# Nanobody recognition of a Rhizobium DUF1330 protein

The target is a DUF1330 domain-containing protein from Rhizobium.

Target sequence: MSAYFILEIHPDIKDQAIDDYLACISPDMTFHGGRVRSPGGKVQPVQGNREMNRLVIIEFRTVSIAREWYEEAKQANEGVARYRSLFACPAVIVAGMDG

Starting nanobody, numbered sequentially like the target: QVQLQESGGGLVQPGGSLRLSCAASGFTYIELASSWVRQAPGEGREWVSFIRIWDGYIYYADSVKGRFTIARDNVKNTLYLLMDSLKSDDTAVYYCTKLVLLSYDDSRTYWGQGTQVTVSS

Co-folded model of the target and the binder:
Amino acid sequence: MSAYFILEIHPDIKDQAIDDYLACISPDMTFHGGRVRSPGGKVQPVQGNREMNRLVIIEFRTVSIAREWYEEAKQANEGVARYRSLFACPAVIVAGMDG
Amino acid sequence: QVQLQESGGGLVQPGGSLRLSCAASGFTYIELASSWVRQAPGEGREWVSFIRIWDGYIYYADSVKGRFTIARDNVKNTLYLLMDSLKSDDTAVYYCTKLVLLSYDDSRTYWGQGTQVTVSS
Repeated sequence: MSAYFILEIHPDIKDQAIDDYLACISPDMTFHGGRVRSPGGKVQPVQGNREMNRLVIIEFRTVSIAREWYEEAKQANEGVARYRSLFACPAVIVAGMDG
Repeated sequence: QVQLQESGGGLVQPGGSLRLSCAASGFTYIELASSWVRQAPGEGREWVSFIRIWDGYIYYADSVKGRFTIARDNVKNTLYLLMDSLKSDDTAVYYCTKLVLLSYDDSRTYWGQGTQVTVSS
């Protein structure tokens, strides 16, 4: 079973801010069994006309675990000015094939 | 339903030691992970240490490595945090938290009420 937290990185956000965000959430994410599958890596467009932003992708075992993680991480960190821009980025949780 | 109760906090001098305990009660559940999280007044929460049950992974924050030890007693269903060489920076409310499986695809995180640890003046 799998689920994916997917965060679309606003173009103005610098690599250091993404790294700081990932470090900030890492203990909470790791407690919930999250694994970073994309840390906002370089995007290679392959089709379509839409410009695609970089994505942070974190894999969890289930949607319910991903949701529990997200709510805990948001409550703990969304008020911290340094990370506010990351918590304003669009994000979704998507069920995987077995999820 | 699942209730967590911390104990063992108190006032201690720098360099001293404490053992925190977390007793779990309530309905039967499958424990997936257990942790200690602390929060000092006016500060964010800090994950101190945790054990993931499904793969045996143990985490310690850099600030406590070598000084704190997390342990579980499966028979008593109790989580411990052994704290040695305590510093003033360790002053905080310490919370026990658990990630559990209640049913297929129903996972929940429970938090205890917290226990105060104060490392002298």

All structures and binding outcomes here are computed predictions, not measurements.

## CDR3 and CDR2 beside target S64 and T30

The first round makes the substitution D106H in CDR3 of the starting design, and the modeled complex is about as stable as before. Histidine, like aspartate, only grazes target S64. Nearby, binder T109 gains a hydrogen bond to target E72, while binder D105 loses its backbone hydrogen bond to S64. The starting design remains the current lead.

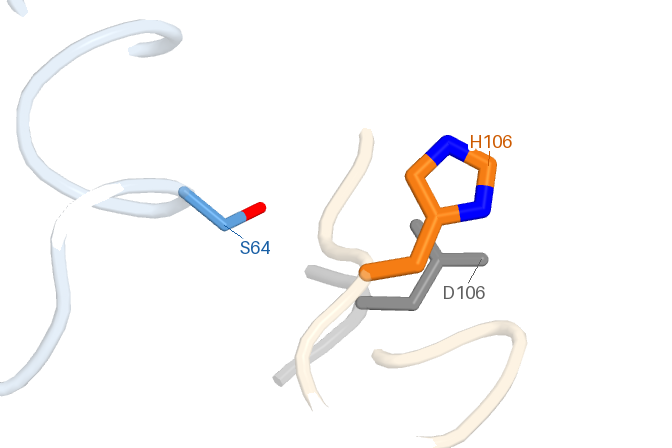
D106H beside target S64, with the old side chain in gray, the new one in orange and the target in blue. Here and below, any dashes link polar atoms that lie close in one sampled model; a bond that most other predictions lack is treated as absent in the text.

The second round tries D106A, and all told, the variant is predicted to bind much like the lead. Alanine also stays at the fringe of target S64, which suggests that the aspartate's charge contributes little. Binder R52 gains contact with target F31, and binder T109 loses its hydrogen bond to target H32.

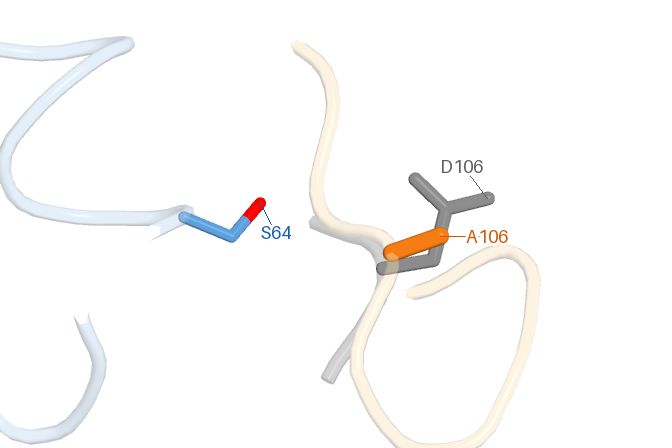
D106A beside target S64.

If R52H+D106Y is made, binding is likely to be comparable. In CDR2, R52 hydrogen-bonds to the backbone of target T30, whereas histidine bonds to the backbones of both T30 and F31 and rests against them. Binder Y106 remains peripheral, and binder S107 loses contact with target I65. The pair brings no net gain and is not kept.

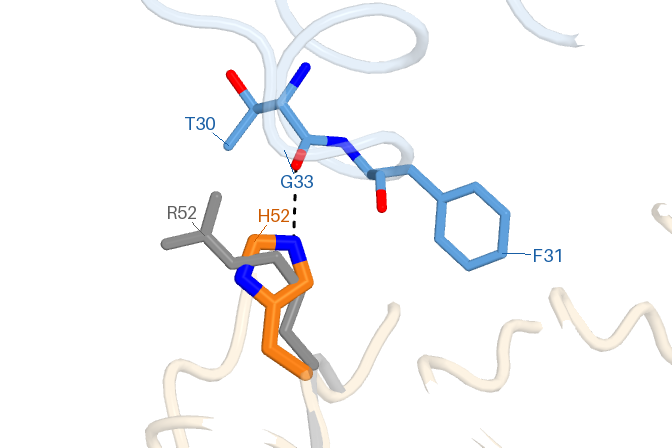
R52H with target T30, F31 and G33.

## The surface around target F31

The S35D mutant should bind far less avidly than the current lead. In CDR1, S35 lies against target F31, a helix residue also contacted by binder A33, W47, F50 and L99. The variant cannot be placed reliably on the target, but a plausible cause is the cost of burying a charge beside an aromatic ring.

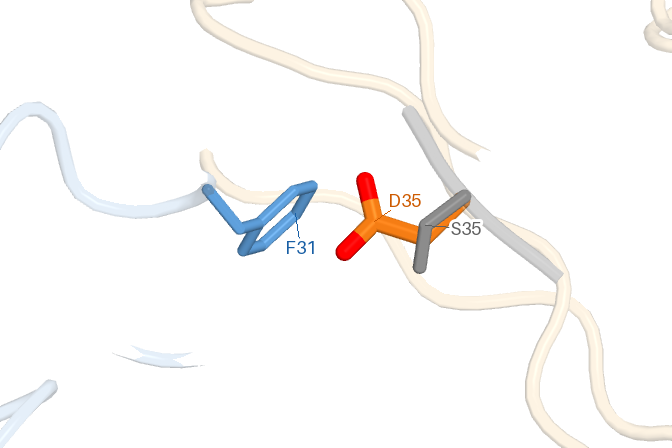
S35D laid onto the earlier design's pose, with target F31.

Versus the current lead, F50L+R108E is probably the weaker binder. F50 in CDR2 covers target T30 and F31, while R108 in CDR3 only brushes target E68. The variant has no dependable modeled arrangement. Leucine may cover the helix less fully, or glutamate may repel E68, and this round cannot separate the two effects.

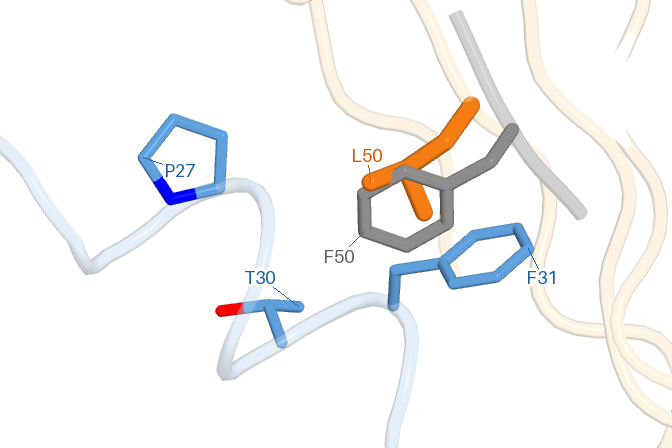
F50L with target P27, T30 and F31.

## CDR3 from its edge to target E68 and E72

When Y104F is modeled, the stability of the complex is essentially unaffected. This CDR3 tyrosine scarcely reaches target M1, and phenylalanine finds no lasting partner, so the hydroxyl appears dispensable. Binder S107 again loses contact with target I65, and the lead is unchanged.

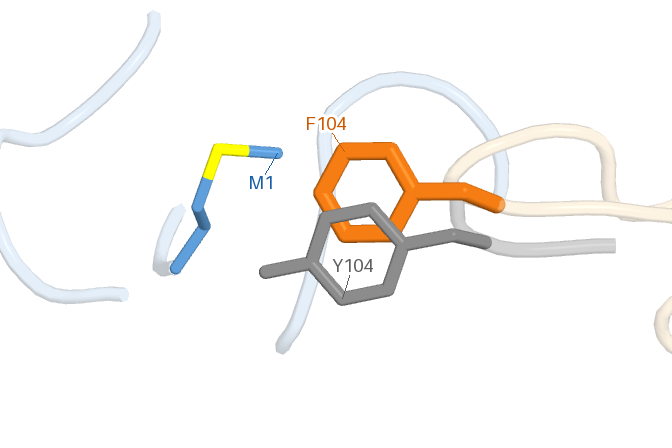
Y104F with target M1.

All told, the T109N variant is predicted to bind more strongly, and it becomes the current lead. Threonine hydrogen-bonds to target H32 and, through its own backbone, to target E68. Asparagine keeps both bonds, adds one to the backbone of E68, and settles against target H32 and E72. Its amide reaches farther than a threonine hydroxyl and can both donate and accept hydrogen bonds, which probably suits this polar site between two helices. Binder R52 also gains contact with target F31.

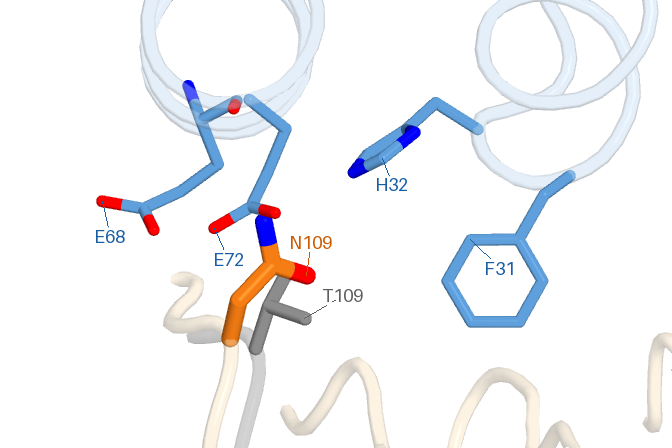
T109N among target F31, H32, E68 and E72.

## CDR2 and CDR1 near target G33 and F31

The W54G mutant should bind less avidly than the current lead. The CDR2 tryptophan lies against G33 in a target loop, where the lack of a side chain can let a flat ring approach the backbone. Glycine at binder position 54 holds no steady contact. The losses also extend farther: binder R52 leaves target F31, and binder D105 loses hydrogen bonds to target T62 and S64.

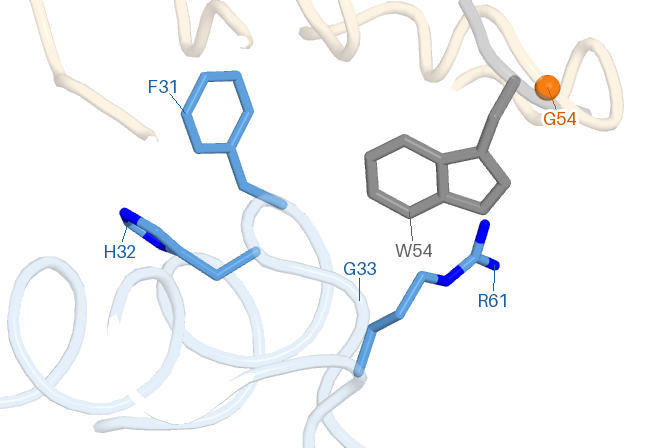
W54G with target F31, H32, G33 and R61.

Versus the current lead, the S34M variant is probably a much weaker binder. S34 in CDR1 makes only glancing contact with target F31, and the variant yields no trustworthy placement. The contacts do not explain so large a loss.

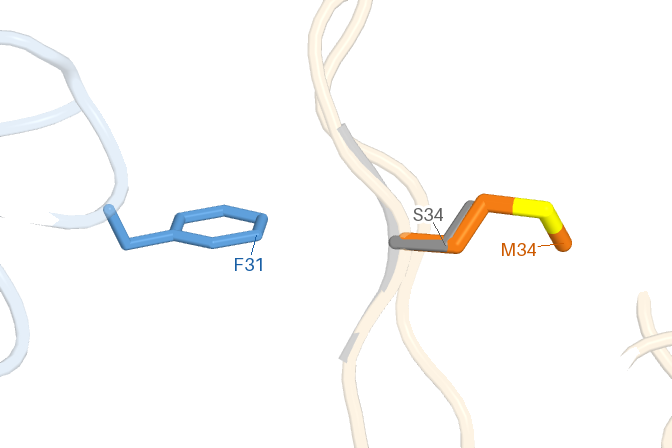
S34M laid onto the earlier design's pose, with target F31.

## CDR3 along the target helix from S64 to E72

When N109R is modeled, the complex is destabilized. Arginine forms a salt bridge with target D28, still lies against target H32 and E72, and keeps its backbone bond to target E68. Binder W54 also gains contact with target R61. However, the asparagine's hydrogen bonds to H32 and to the E68 backbone disappear, and the new ion pair apparently cannot make up for the fit of the smaller amide.

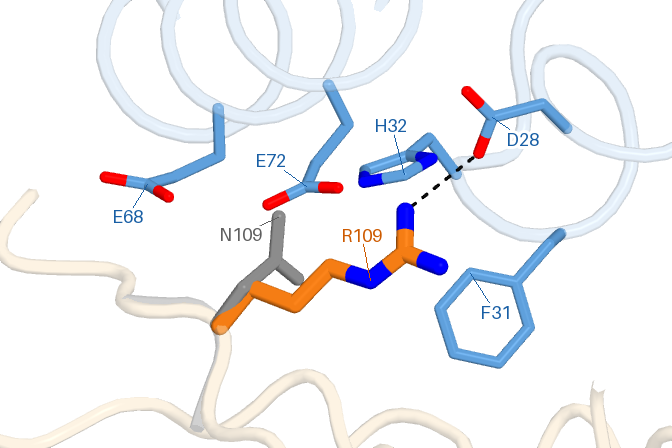
N109R among target D28, F31, H32, E68 and E72.

The next round tries N109Y, and all told, the variant is expected to bind far more weakly. No reliable structure emerges to compare with the asparagine's network. A rigid aromatic ring may be too bulky for the space by target H32, E68 and E72. The lead keeps N109.

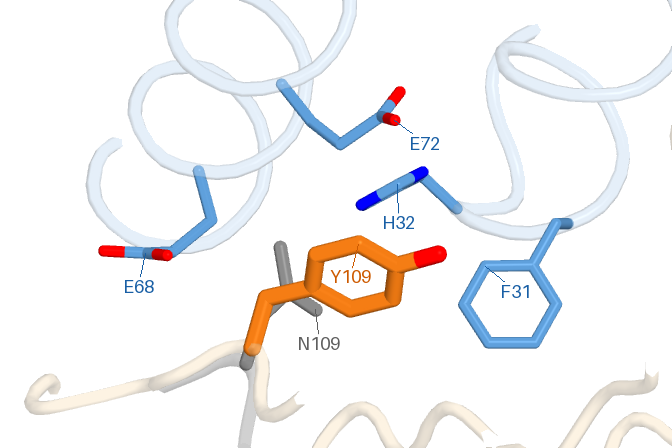
N109Y with target F31, H32, E68 and E72.

If S107A is made, binding is likely to be better. In the current lead, the serine rests on target S64 and hydrogen-bonds to it through both backbone and side chain. Alanine gives up the side-chain bond, keeps the backbone one, and touches target I65 as well as S64. A methyl group is plausibly a better neighbor for isoleucine, and it is easier to strip of water than a hydroxyl. S107A joins T109N in the lead.

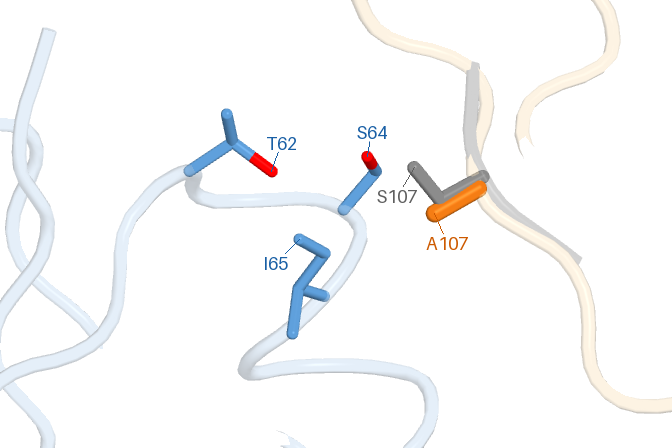
S107A with target T62, S64 and I65.

The R108G mutant should bind less avidly than this lead. Both residues only skim target E68, but binder D105 loses a hydrogen bond to target S64. Glycine may loosen CDR3 between the contacting positions 107 and 109, or the lost positive charge may matter near E68.

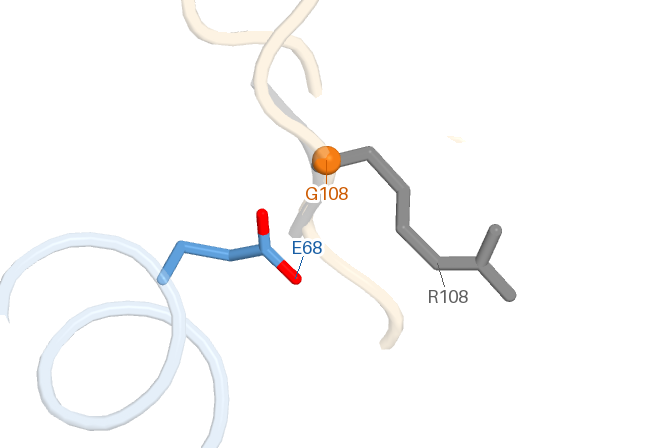
R108G beside target E68.

## Contacts around target P27, F31 and E72

Versus the current lead, the Y59R variant is probably the weaker binder by a wide margin. The CDR2 tyrosine lies against target P27, an example of the favorable pairing of aromatic rings with proline. Arginine makes only fleeting contact with target S26, P27 and T30, so the loss of ring packing is a likely cause.

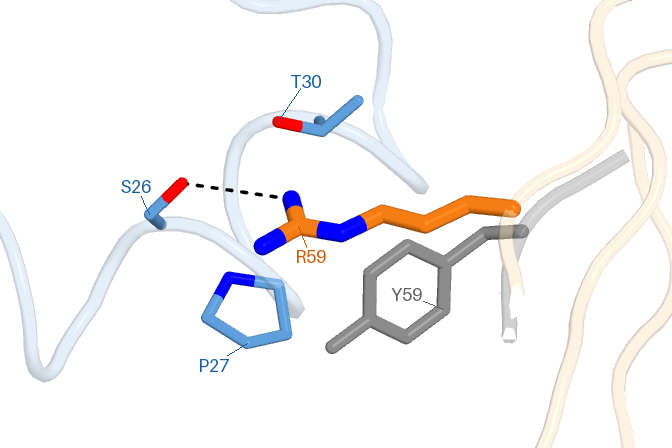
Y59R with target S26, P27 and T30.

When S34M+Y104S is modeled, the complex is stabilized, and both substitutions enter the lead. M34 only grazes target F31, as serine does, and S104 just reaches target S64 where tyrosine has no steady partner. The larger changes lie elsewhere. Binder L32 meets target I65, and binder N109 settles against target F31 and E68 while losing its hydrogen bond to target H32. Binder D105 and A107 each lose a hydrogen bond to S64.

The interface seems to shift, trading hydrogen bonds for packing. Neither substitution can take the credit alone. Since S34M by itself fares badly in an earlier lead, its effect probably depends on the surrounding sequence.

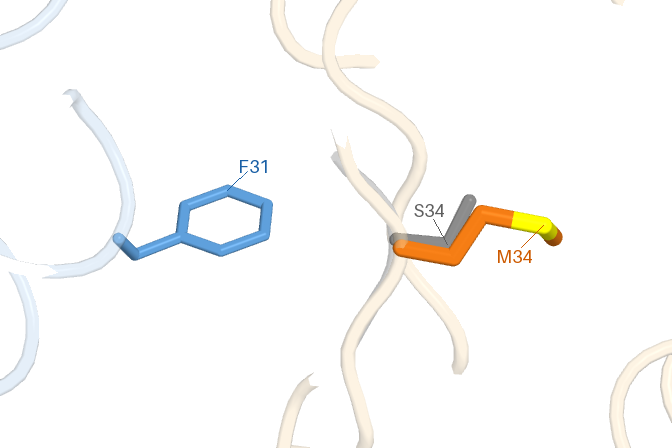
S34M beside target F31.

All told, the N109E variant is predicted to bind far more weakly. In the current lead, the asparagine contacts target F31, E68 and E72, with a backbone hydrogen bond to E68 and a side-chain one to E72. The variant cannot be positioned with confidence, but repulsion between the new glutamate and the two target glutamates is a reasonable inference.

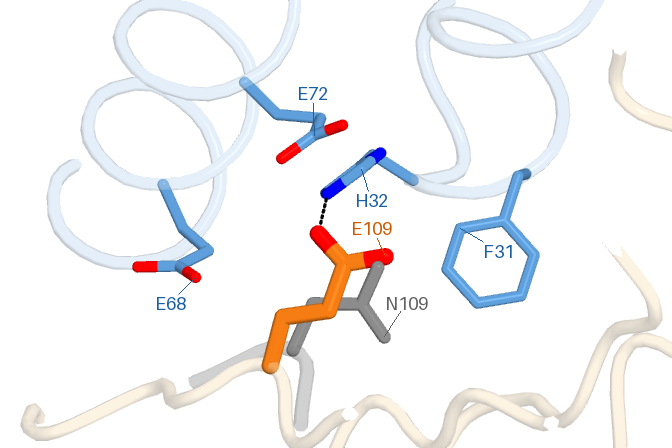
N109E with target F31, H32, E68 and E72.

## The whole interface

The best design in the series carries S34M+Y104S+S107A+T109N. It is predicted to bind far better than the start, with moderate confidence in its modeled interface.

Final sequence: QVQLQESGGGLVQPGGSLRLSCAASGFTYIELAMSWVRQAPGEGREWVSFIRIWDGYIYYADSVKGRFTIARDNVKNTLYLLMDSLKSDDTAVYYCTKLVLLSSDDARNYWGQGTQVTVSS

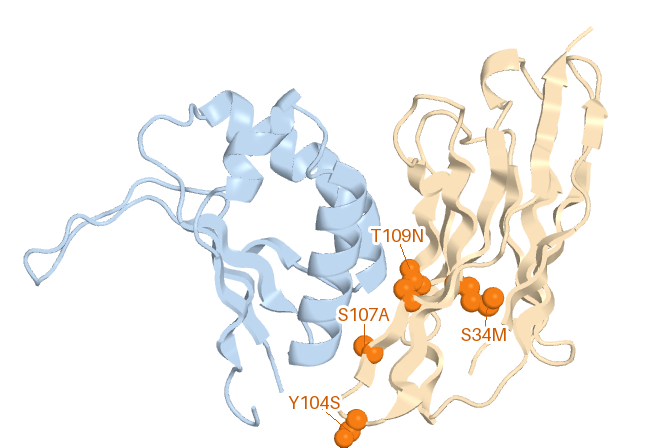
The final complex, with the target in pale blue, the binder in pale orange and the side chains that differ from the start as orange spheres.

The predictions favor an uncharged surface around target F31, formed by small residues at binder positions 33 and 35 and by hydrophobic F50 and L99. They also favor aromatic rings on either side, with binder Y59 on target P27 and binder W54 on target G33. Framework W47 and W111 contact the target too, though neither is varied.

Along the target helix from S64 to E72, the preferred binder residues are a small nonpolar one at 107 and a compact neutral amide at 109. Position 106 tolerates varied side chains, and M34 is favored only alongside S104 in a lead that already has A107. The models advise against an acid at 35, glycine at 54 or 108, arginine at 59, the F50L+R108E pair, and charged or bulky side chains at 109.